An arginine on the dihydroxyacetone kinase subunit DhaL from a Sebaldella species stands out at this site, held between the acidic CDR-H3 of an antibody Fv and a light-chain tyrosine. All structures here are predicted, and the binding outcomes are computed from them rather than measured.

Target: MNEINETFLELLEKISDAIIENESMLTELDRKIGDSDHGINMKRGFEAVKKEIDTYKDIPISDILTKCAMTLITNVGGASGPLYGTAFMKAGMELKGKSNEEVLQNEVLYEAFSAAVKGVKDRGKAEIGDKTMIDVLEPVMEEFGKFQNCKDKRQIMEHLEEVGREKLEYTKMIAAKKGRASYLGERSIGTEDPGACSSYIILKTIKDNLK

Starting Fv: VH: EVKLEESGGGLVQPGGSMKLSCAASGFDIEEHEIDWVRQSPEKGLEWVAEINIFEDNAAIHYAESVKGRFTVSRDDSKSSVYLQMNSLRAEDTGIYYCSGEEQDYWGQGTLVTVSA VL: QVVLTQSPGIMSASPGEKVTITCSASSSVHSVYWFQQKPGTSPKLWIYSTSHWLSGVPARFRGSGSGTSYSLTISRMEAEDAATYYCQQKLGHIATFGGGTKLEIK

Predicted complex (target, then binder):
């Protein structure tokens, strides 16, 4: 077992647990402006990922990501399934053919993250300010791009987590222009976007479990 | 403008087969959830199947009443989704709709009649 | 699989009357959706996620409920409200509809 793969699978399990543990809070956010099912759907998807983690032990990180993508789109449901499925698939495709050592390089991680963000933007047709997960993911990606020469991954992740938290809070102040919540118009103001919140939880979990 | 249009319905005998089409315009089917829903006087609305198209892949789910008999497929070049119905039964009679984008868009429906 | 039971199956109301349509689930669900359908037309999403109305839905419509008990209320019936109303729930990728309530104008 490659140590890099083992560490990645441990992180994937921690991400899954964090999403599952936050089911009620995510669903409550979604009840206010959406379909009242975001947390429930995300929990179902990541429970399915957890059940498959042991099957990932001897495959490349790129394949782990693409298998997660299929598991999420099959099990999550709602708009979040295709969006998170796209994010994991695009990241995995960008890592195809990369060695484990290459995957640890900031440039390689940035390109994979950028591919994920572009994929989600294309699928959801969202831009900054639309009150979606893009309002967290894109600013975080752009900040990561500024740290390509920094070797201290903990320092990087602490900064990215702060940016993600600030951008999540800002989604509370804007009206939804995409998805189900857009039917509310200005009545969607006052609640954090559920998809932005689940994206932030993933980011925070990575920061909290960095080795 | 988003439009969905069903076609391919008609009369078929029990045990027979039929293929319905759902043509989409105004959005890309590979970026949206598409559902098949049928309607009969006896049962009202009944969800039949869902397809989420995702690059070269799709996640497909079926109602228990049609599992094993119905198959959903797609053709991205024609922006179309298909419902292949096999081993048809009288209770499959109804108007078949496709719907998309969180069920905000519905086609006009196509009538399927399964009768001896 | 969740079964949704709508009540009543058919009802009539005079203009100005309050109308309440119920949707009972065989087990707890997180929300329901309401669709309106007029003869010869496709269903339209009317209320999503229990209580959120779509743009263009008159303010006299209100959805409410939780757990196994949900309702659609029209505060003052109007002739244009005569239609069949369906509730729906969706659990992951699996959806079920209620049997419908036909609402007629007196």
């Amino acid at each position: 077992m490659n140590e890099i793969n083992e560490t990645f699978l441990e992180l994937l399990e921690k991400i899954s647990d964090a999403i599952i543990e936050n089911e009620s809070m995510l669903t409550e956010l979604d009840r206010k402006i959406g379909d009242s099912d975001h947390g429930i759907n995300m929990k179902r998807g990541f429970e399915a990922v957890k059940k498959e983690i042991d099957t990932y032990k001897d495959i490349p990180i790129s394949d782990i990501l693409t298998k997660c993508a299929m598991t999420l789109i099959t099990n999550v449901g709602g708009a979040s399934g295709p969006l998170y499925g796209t994010a994991f698939m695009k990241a995995g495709m960008e890592l195809k053919g990369k060695s484990n050592e290459e995957v640890l390089q900031n440039e390689v991680l940035y390109e994979a993250f950028s591919a994920a963000v572009k994929g989600v933007k294309d699928r959801g047709k969202a831009e900054i300010g639309d009150k979606t997960m893009i309002d967290v993911l894109e600013p975080v990606m752009e900040e990561f791009g500024k740290f390509q020469n920094c070797k201290d991954k903990r320092q990087i992740m602490e900064h990215l987590e702060e940016v993600g938290r600030e951008k999540l809070e800002y989604t509370k102040m804007i009206a939804a222009k995409k998805g189900r919540a857009s039917y509310l118009g200005e009545r969607s103001i006052g609640t954090e976007d559920p998809g932005a919140c689940s994206s932030y939880i993933i980011l925070k979990t990575i920061k909290d479990n960095l080795k | 403008e988003v439009k969905l249009e069903e076609s391919g319905g008609g009369l078929v005998q029990p045990g027979g087969s039929m293929k319905l089409s759902c043509a989409a315009s105004g959005f890309d089917i590979e970026e949206h959830e598409i559902d098949w829903v049928r309607q009969s006087p006896e049962k009202g609305l009944e969800w039949v199947a869902e397809i989420n198209i995702f690059e070269d892949n799709a996640a497909i789910h079926y109602a228990e009443s049609v599992k094993g008999r119905f198959t959903v497929s797609r053709d991205d070049s024609k922006s179309s989704v298909y419902l292949q119905m096999n081993s048809l039964r009288a209770e499959d009679t109804g108007i078949y709709y496709c719907s998309g984008e969180e069920q905000d868009y519905w086609g006009q429906g196509t009538l399927v009649t399964v009768s001896a | 699989q969740v079964v949704l039971t709508q009540s009543p199956g058919i009802m009539s109301a005079s203009p100005g009357e309050k109308v309440t349509i119920t949707c009972s689930a065989s087990s707890s669900v997180h929300s329901v959706y309401w669709f309106q359908q007029k003869p010869g037309t496709s269903p339209k999403l009317w209320i999503y996620s229990t209580s959120h109305w779509l743009s263009g839905v008159p303010a006299r419509f209100r959805g409410s409920g939780s757990g196994t008990s949900y309702s659609l209320t029209i505060s003052r019936m109007e002739a244009e409200d005569a239609a069949t109303y369906y509730c729906q729930q969706k659990l992951g990728h699996i959806a079920t509809f209620g049997g419908g309530t036909k609402l007629e104008i007196k």

That arginine is Arg180. Target residues carry no prefix, while H: and L: mark the binder's heavy and light chains, each numbered sequentially. Every trial is built on the reference, the best design so far.

## Trial 1: H:I53E

Carrying H:I53E, the binder is predicted to bind more weakly than the reference. H:Ile53 in CDR-H2 makes a backbone hydrogen bond to Arg123, whereas the glutamate loses it and lies against Pro82. H:Glu31 also lets go of Arg123, and the H:Glu55 salt bridge to Lys90 disappears. A charge beside nonpolar proline probably unsettles the loop.

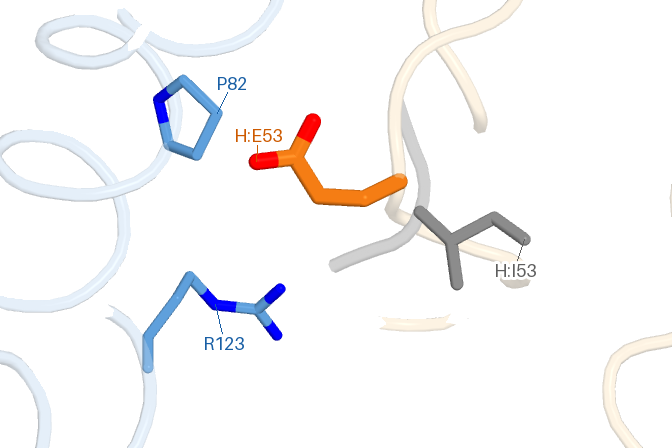
H:I53E near Pro82 and Arg123, with the old side chain gray, the new one orange and target residues blue. Here and below, any dashes link polar atoms that lie close in one sampled model; only those that persist from model to model count as bonds in the text.

## Trial 2: L:G92Q

After L:G92Q, the binder is expected to bind far more loosely. L:Gly92 in CDR-L3 only grazes Asn41, Arg44 and Gly77, and with glutamine the complex cannot be modelled reliably. The turn may need glycine's small size or backbone freedom.

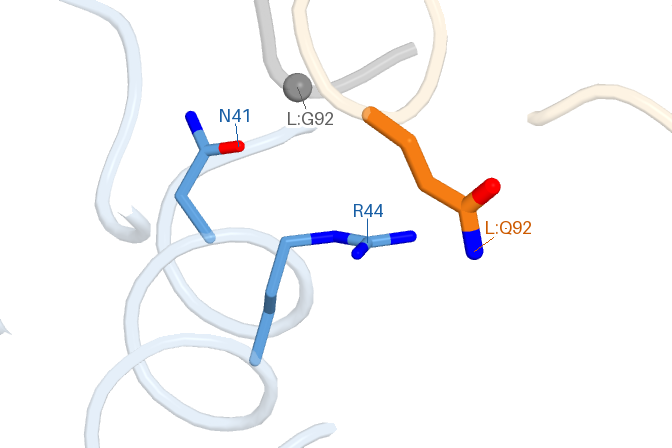
L:G92Q beside Asn41 and Arg44.

## Trial 3: H:N57F

The predicted binding call for H:N57F is a gain. H:Asn57 in CDR-H2 rests against Met70, and phenylalanine reaches Ile73 too. An aromatic ring plausibly suits this greasy helix face better than an amide. Elsewhere, H:Glu102 gains a hydrogen bond to the Ala79 backbone, though L:Lys90 nears the like-charged Arg180. This becomes the reference.

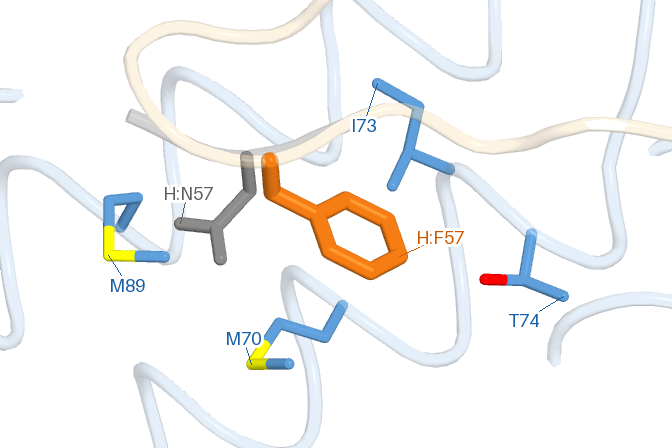
H:N57F with Met70, Ile73, Thr74 and Met89.

## Trial 4: L:L91Y

With L:L91Y on the binder, predicted binding is flat. Leucine in CDR-L3 just brushes Arg44, while tyrosine settles against it. However, L:His93 loses its packing with Thr74 and Asn75, so the changes may cancel. The reference stays.

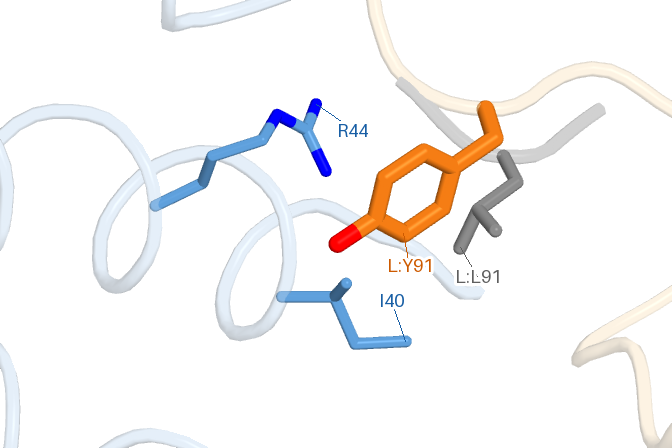
L:L91Y near Ile40 and Arg44.

## Trial 5: L:S49K

The L:S49K variant is predicted to bind far worse than the reference. L:Ser49 in CDR-L2 nestles against Asp35 and hydrogen bonds to Ser36 and the Gly34 backbone. Lysine yields no trustworthy placement of the binder. It is probably too long for this snug spot, despite the nearby negative charge.

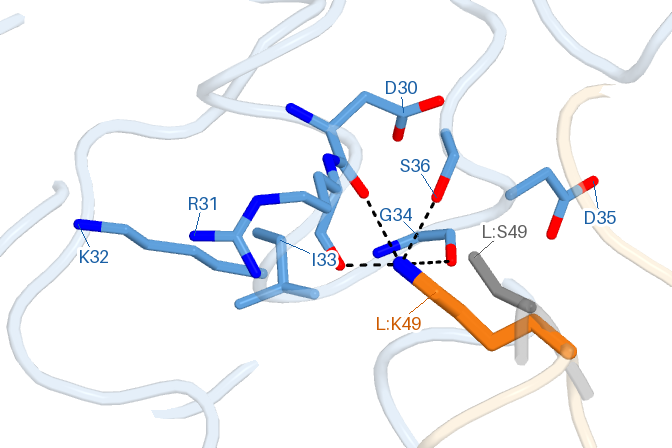
L:S49K beside the target stretch from Asp30 to Ser36.

## Trial 6: H:F54V/L:V32M/L:L54I

H:F54V/L:V32M/L:L54I brings a large predicted enhancement in binding. H:Phe54 in CDR-H2 contacts Ile73, Gly85, Thr86 and Met89, and valine exchanges Gly85 for Pro82. H:Glu55 now reaches Met89 and Met93, and H:Ala59 reaches Thr74, so the smaller side chain may let the loop sit closer.

Neither residue at L:32 touches the target consistently. L:Ile54 leans on Tyr183 as leucine does, while H:Asp104 loses its hold on that tyrosine. No mutation can be credited alone, and all three enter the reference.

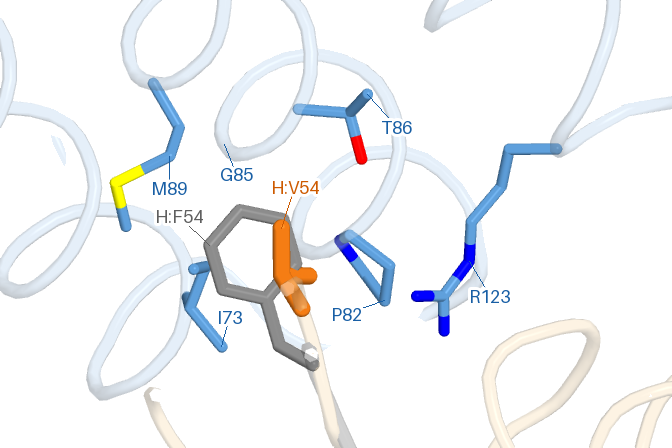
H:F54V among Ile73, Pro82, Gly85, Thr86, Met89 and Arg123.

## Trial 7: H:E102I/L:Y33H/L:Y48R

Carrying H:E102I/L:Y33H/L:Y48R, the binder is impaired in predicted binding. Isoleucine in CDR-H3 forfeits the hydrogen bond to the Ala79 backbone. Histidine in CDR-L1 still touches Asp35 but lacks the tyrosine's hydrogen bond to it.

Arginine at framework position L:48 forms a salt bridge with Asp35, but gives up Gly34 packing and a hydrogen bond to the Arg180 backbone, and puts positive charge beside Arg180. Any of these costs could outweigh the new ion pair.

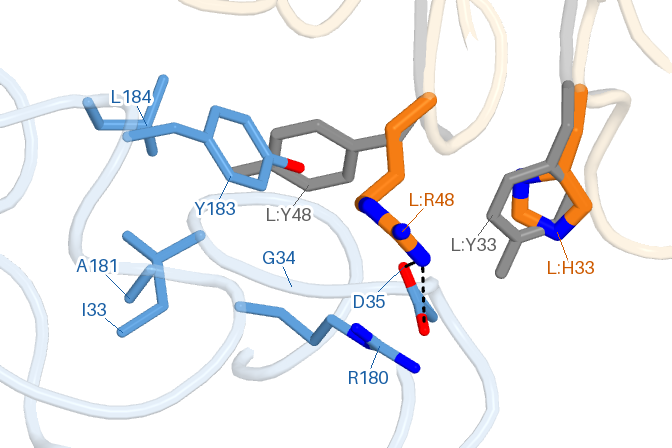
L:Y48R and L:Y33H around Gly34, Asp35, Arg180 and Tyr183.

## Trial 8: L:S31R/L:Y33L/L:G92I

After L:S31R/L:Y33L/L:G92I, the binder is predicted to bind more loosely. Arginine in CDR-L1 keeps the serine's hydrogen bond to the Asp35 backbone and adds a salt bridge with Asp37. Leucine at L:33 abandons Asp35, and isoleucine at L:92 presses against Arg44 while L:His93 loses Gly77.

H:Glu102 and H:Asp104 gain hydrogen bonds, apparently without compensating. Both L:Tyr33 and L:Gly92 are also replaced in earlier variants predicted to be weaker, so either may be responsible.

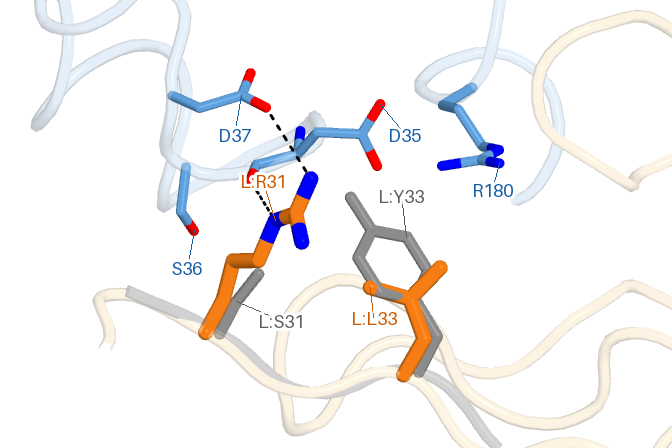
L:S31R and L:Y33L with Asp35, Ser36, Asp37 and Arg180.

## Trial 9: L:H52K

The predicted call for L:H52K is no change in binding. Like histidine, lysine in CDR-L2 hydrogen bonds to the Arg31 backbone and touches Leu184, and it adds packing with Lys32 and Ile33. CDR-H3 also gains contacts with Gly78, Arg180 and Tyr183. The contacts do not explain why these additions bring no benefit, and histidine stays.

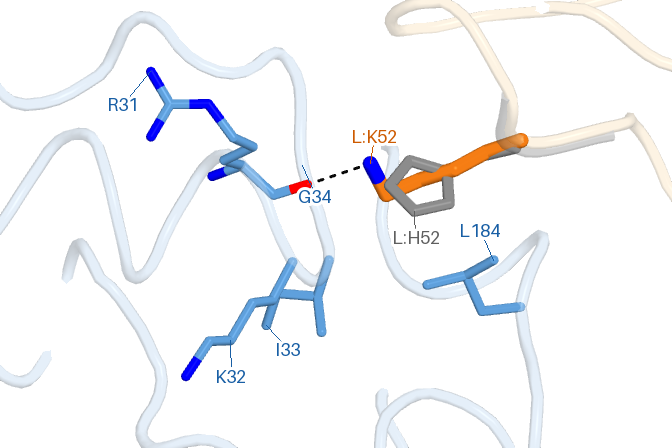
L:H52K with Arg31, Lys32, Ile33, Gly34 and Leu184.

## Trial 10: H:E31L

H:E31L leaves predicted binding level with the reference. CDR-H1 trades its salt bridge with Lys125 for packing and a backbone hydrogen bond with Arg123. H:Asp104 regains Tyr183, while H:Glu55 loses Met89. The salt bridge seems replaceable, but the mutation is not kept.

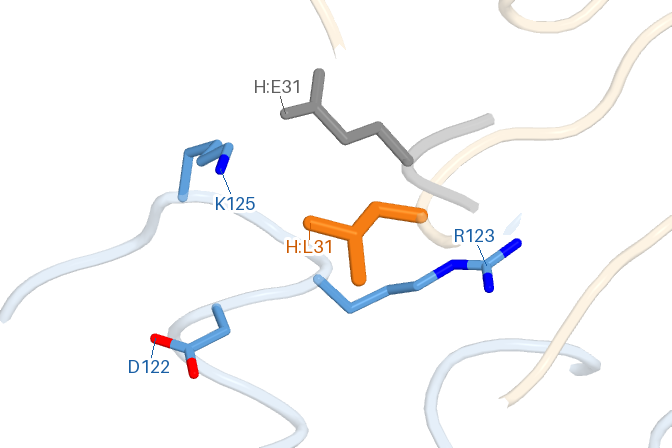
H:E31L near Asp122, Arg123 and Lys125.

## Trial 11: H:N52V

The H:N52V variant is predicted to bind better than the reference. Asparagine in CDR-H2 touches Pro82, while valine spans both Pro82 and Ile73. As at H:57, a hydrocarbon probably matches this nonpolar surface better than an amide. H:Glu102 and H:Asp104 gain hydrogen bonds to Arg180 and Tyr183 respectively, and L:His93 loses packing with Thr74. Valine joins the reference.

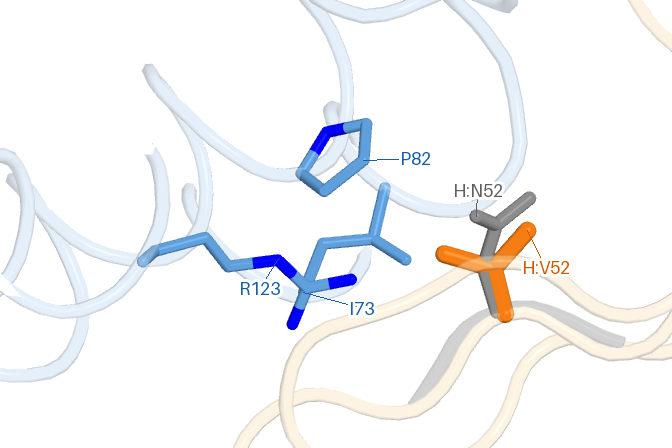
H:N52V with Ile73, Pro82 and Arg123.

## Trial 12: H:E31L/H:I53V/L:S31A

H:E31L/H:I53V/L:S31A has no net effect on predicted binding. Leucine at H:31 loses Arg123 and Lys125, but H:His32 picks up Arg123, and H:Val53 preserves its backbone bond there. Alanine at L:31 drops the hydrogen bond to the Asp35 backbone, which L:Tyr33 now supplies. Neighbours appear to cover the losses, and the reference stands.

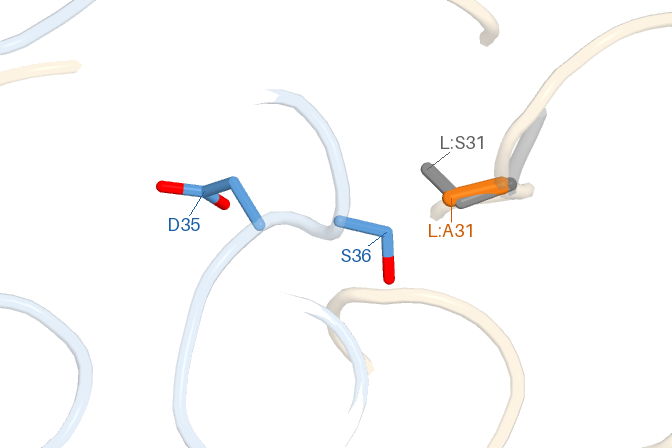
L:S31A beside Asp35 and Ser36.

## Trial 13: H:E30K/H:E31L/L:S31A

Carrying H:E30K/H:E31L/L:S31A, the binder is unchanged in predicted binding. H:30 in CDR-H1 bonds to Arg123 through its backbone, which may be why reversing its charge is tolerated. H:Leu31 lies against Arg123 without the glutamate's polar bonds, and L:Tyr33 again stands in for L:Ser31. H:Glu102 loses its backbone bond to Arg180. None of the mutations is kept.

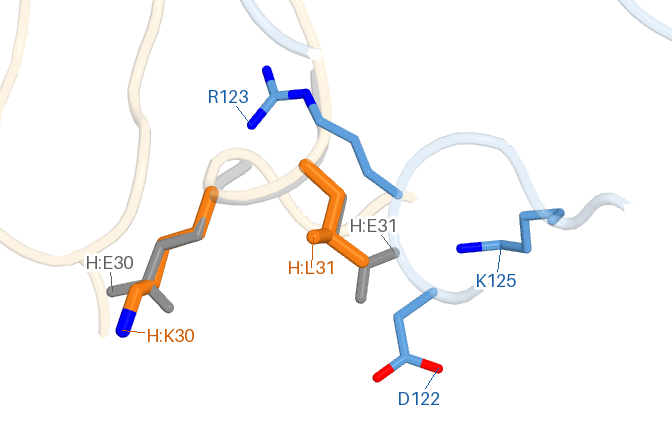
H:E31L and H:E30K near Asp122, Arg123 and Lys125.

## Trial 14: L:H52K

After L:H52K on the reference that now includes H:Val52, the binder is expected to bind as before. Lysine keeps the Arg31 backbone bond and Leu184 contact, trading a bond to the Lys32 backbone for packing with Ile33. L:Tyr48 loses Ile33 and Gly34. Either side chain seems to serve, and histidine remains.

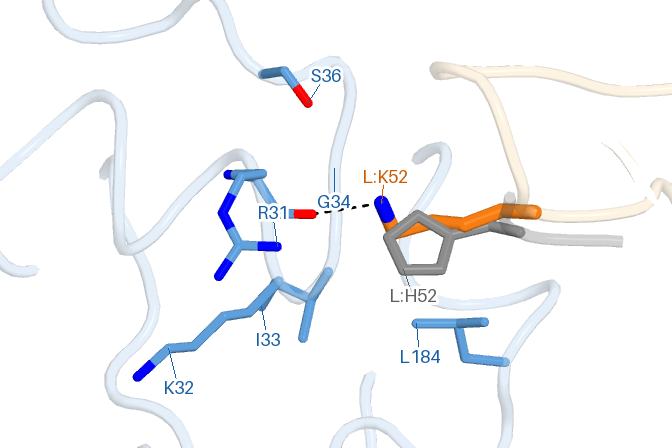
L:H52K with Arg31 through Gly34, Ser36 and Leu184.

## Trial 15: H:E31L/H:I34V/L:L91Y

The predicted call for H:E31L/H:I34V/L:L91Y is no change in binding. Leucine at H:31 loses Arg123 and Lys125, while H:His32 moves against Arg123. H:34 makes no lasting target contact as either residue, and L:Tyr91 only skims Ile40 and Arg44. These positions look peripheral, and the reference stays.

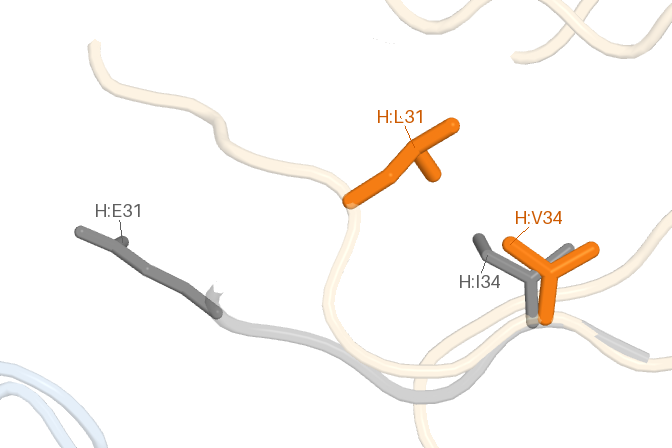
H:E31L and H:I34V, with the old binder laid onto the new pose and no target residue close enough to draw.

## What this target wants

The best design is that of trial 11, carrying H:N52V/H:F54V/H:N57F/L:V32M/L:L54I. Its interface is modelled with confidence, and it is predicted to bind far better than the start.

Final Fv: VH: EVKLEESGGGLVQPGGSMKLSCAASGFDIEEHEIDWVRQSPEKGLEWVAEIVIVEDFAAIHYAESVKGRFTVSRDDSKSSVYLQMNSLRAEDTGIYYCSGEEQDYWGQGTLVTVSA VL: QVVLTQSPGIMSASPGEKVTITCSASSSVHSMYWFQQKPGTSPKLWIYSTSHWISGVPARFRGSGSGTSYSLTISRMEAEDAATYYCQQKLGHIATFGGGTKLEIK

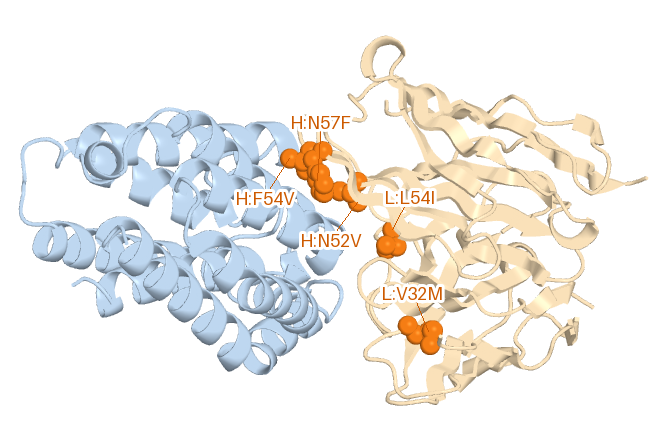
The final complex, with the target pale blue, the binder pale orange and side chains that differ from the start as orange spheres.

The predictions favor a nonpolar CDR-H2 against Met70, Ile73 and Pro82: phenylalanine at H:57, valine at H:52 and, with less certain credit, valine at H:54. H:53 does best uncharged and branched, with its backbone bonded to Arg123.

Around the target's Gly34 to Ser36 loop, they favor neutral hydrogen bonders: small L:Ser49 and, judging from combined mutations, L:Tyr33 and L:Tyr48. Arg180 pairs with acidic H:Glu102 and H:Asp104, and Lys90 with H:Glu55, though none of these is tested alone. L:Gly92 is best retained, next to L:His93 and its bonds to the target backbone.

H:30, H:31, L:31, L:52 and L:91 tolerate some substitution without predicted gain. The changes to avoid are glutamate at H:53, lysine at L:49, a larger residue at L:92, and trading the tyrosines' hydrogen bonds for new salt bridges nearby.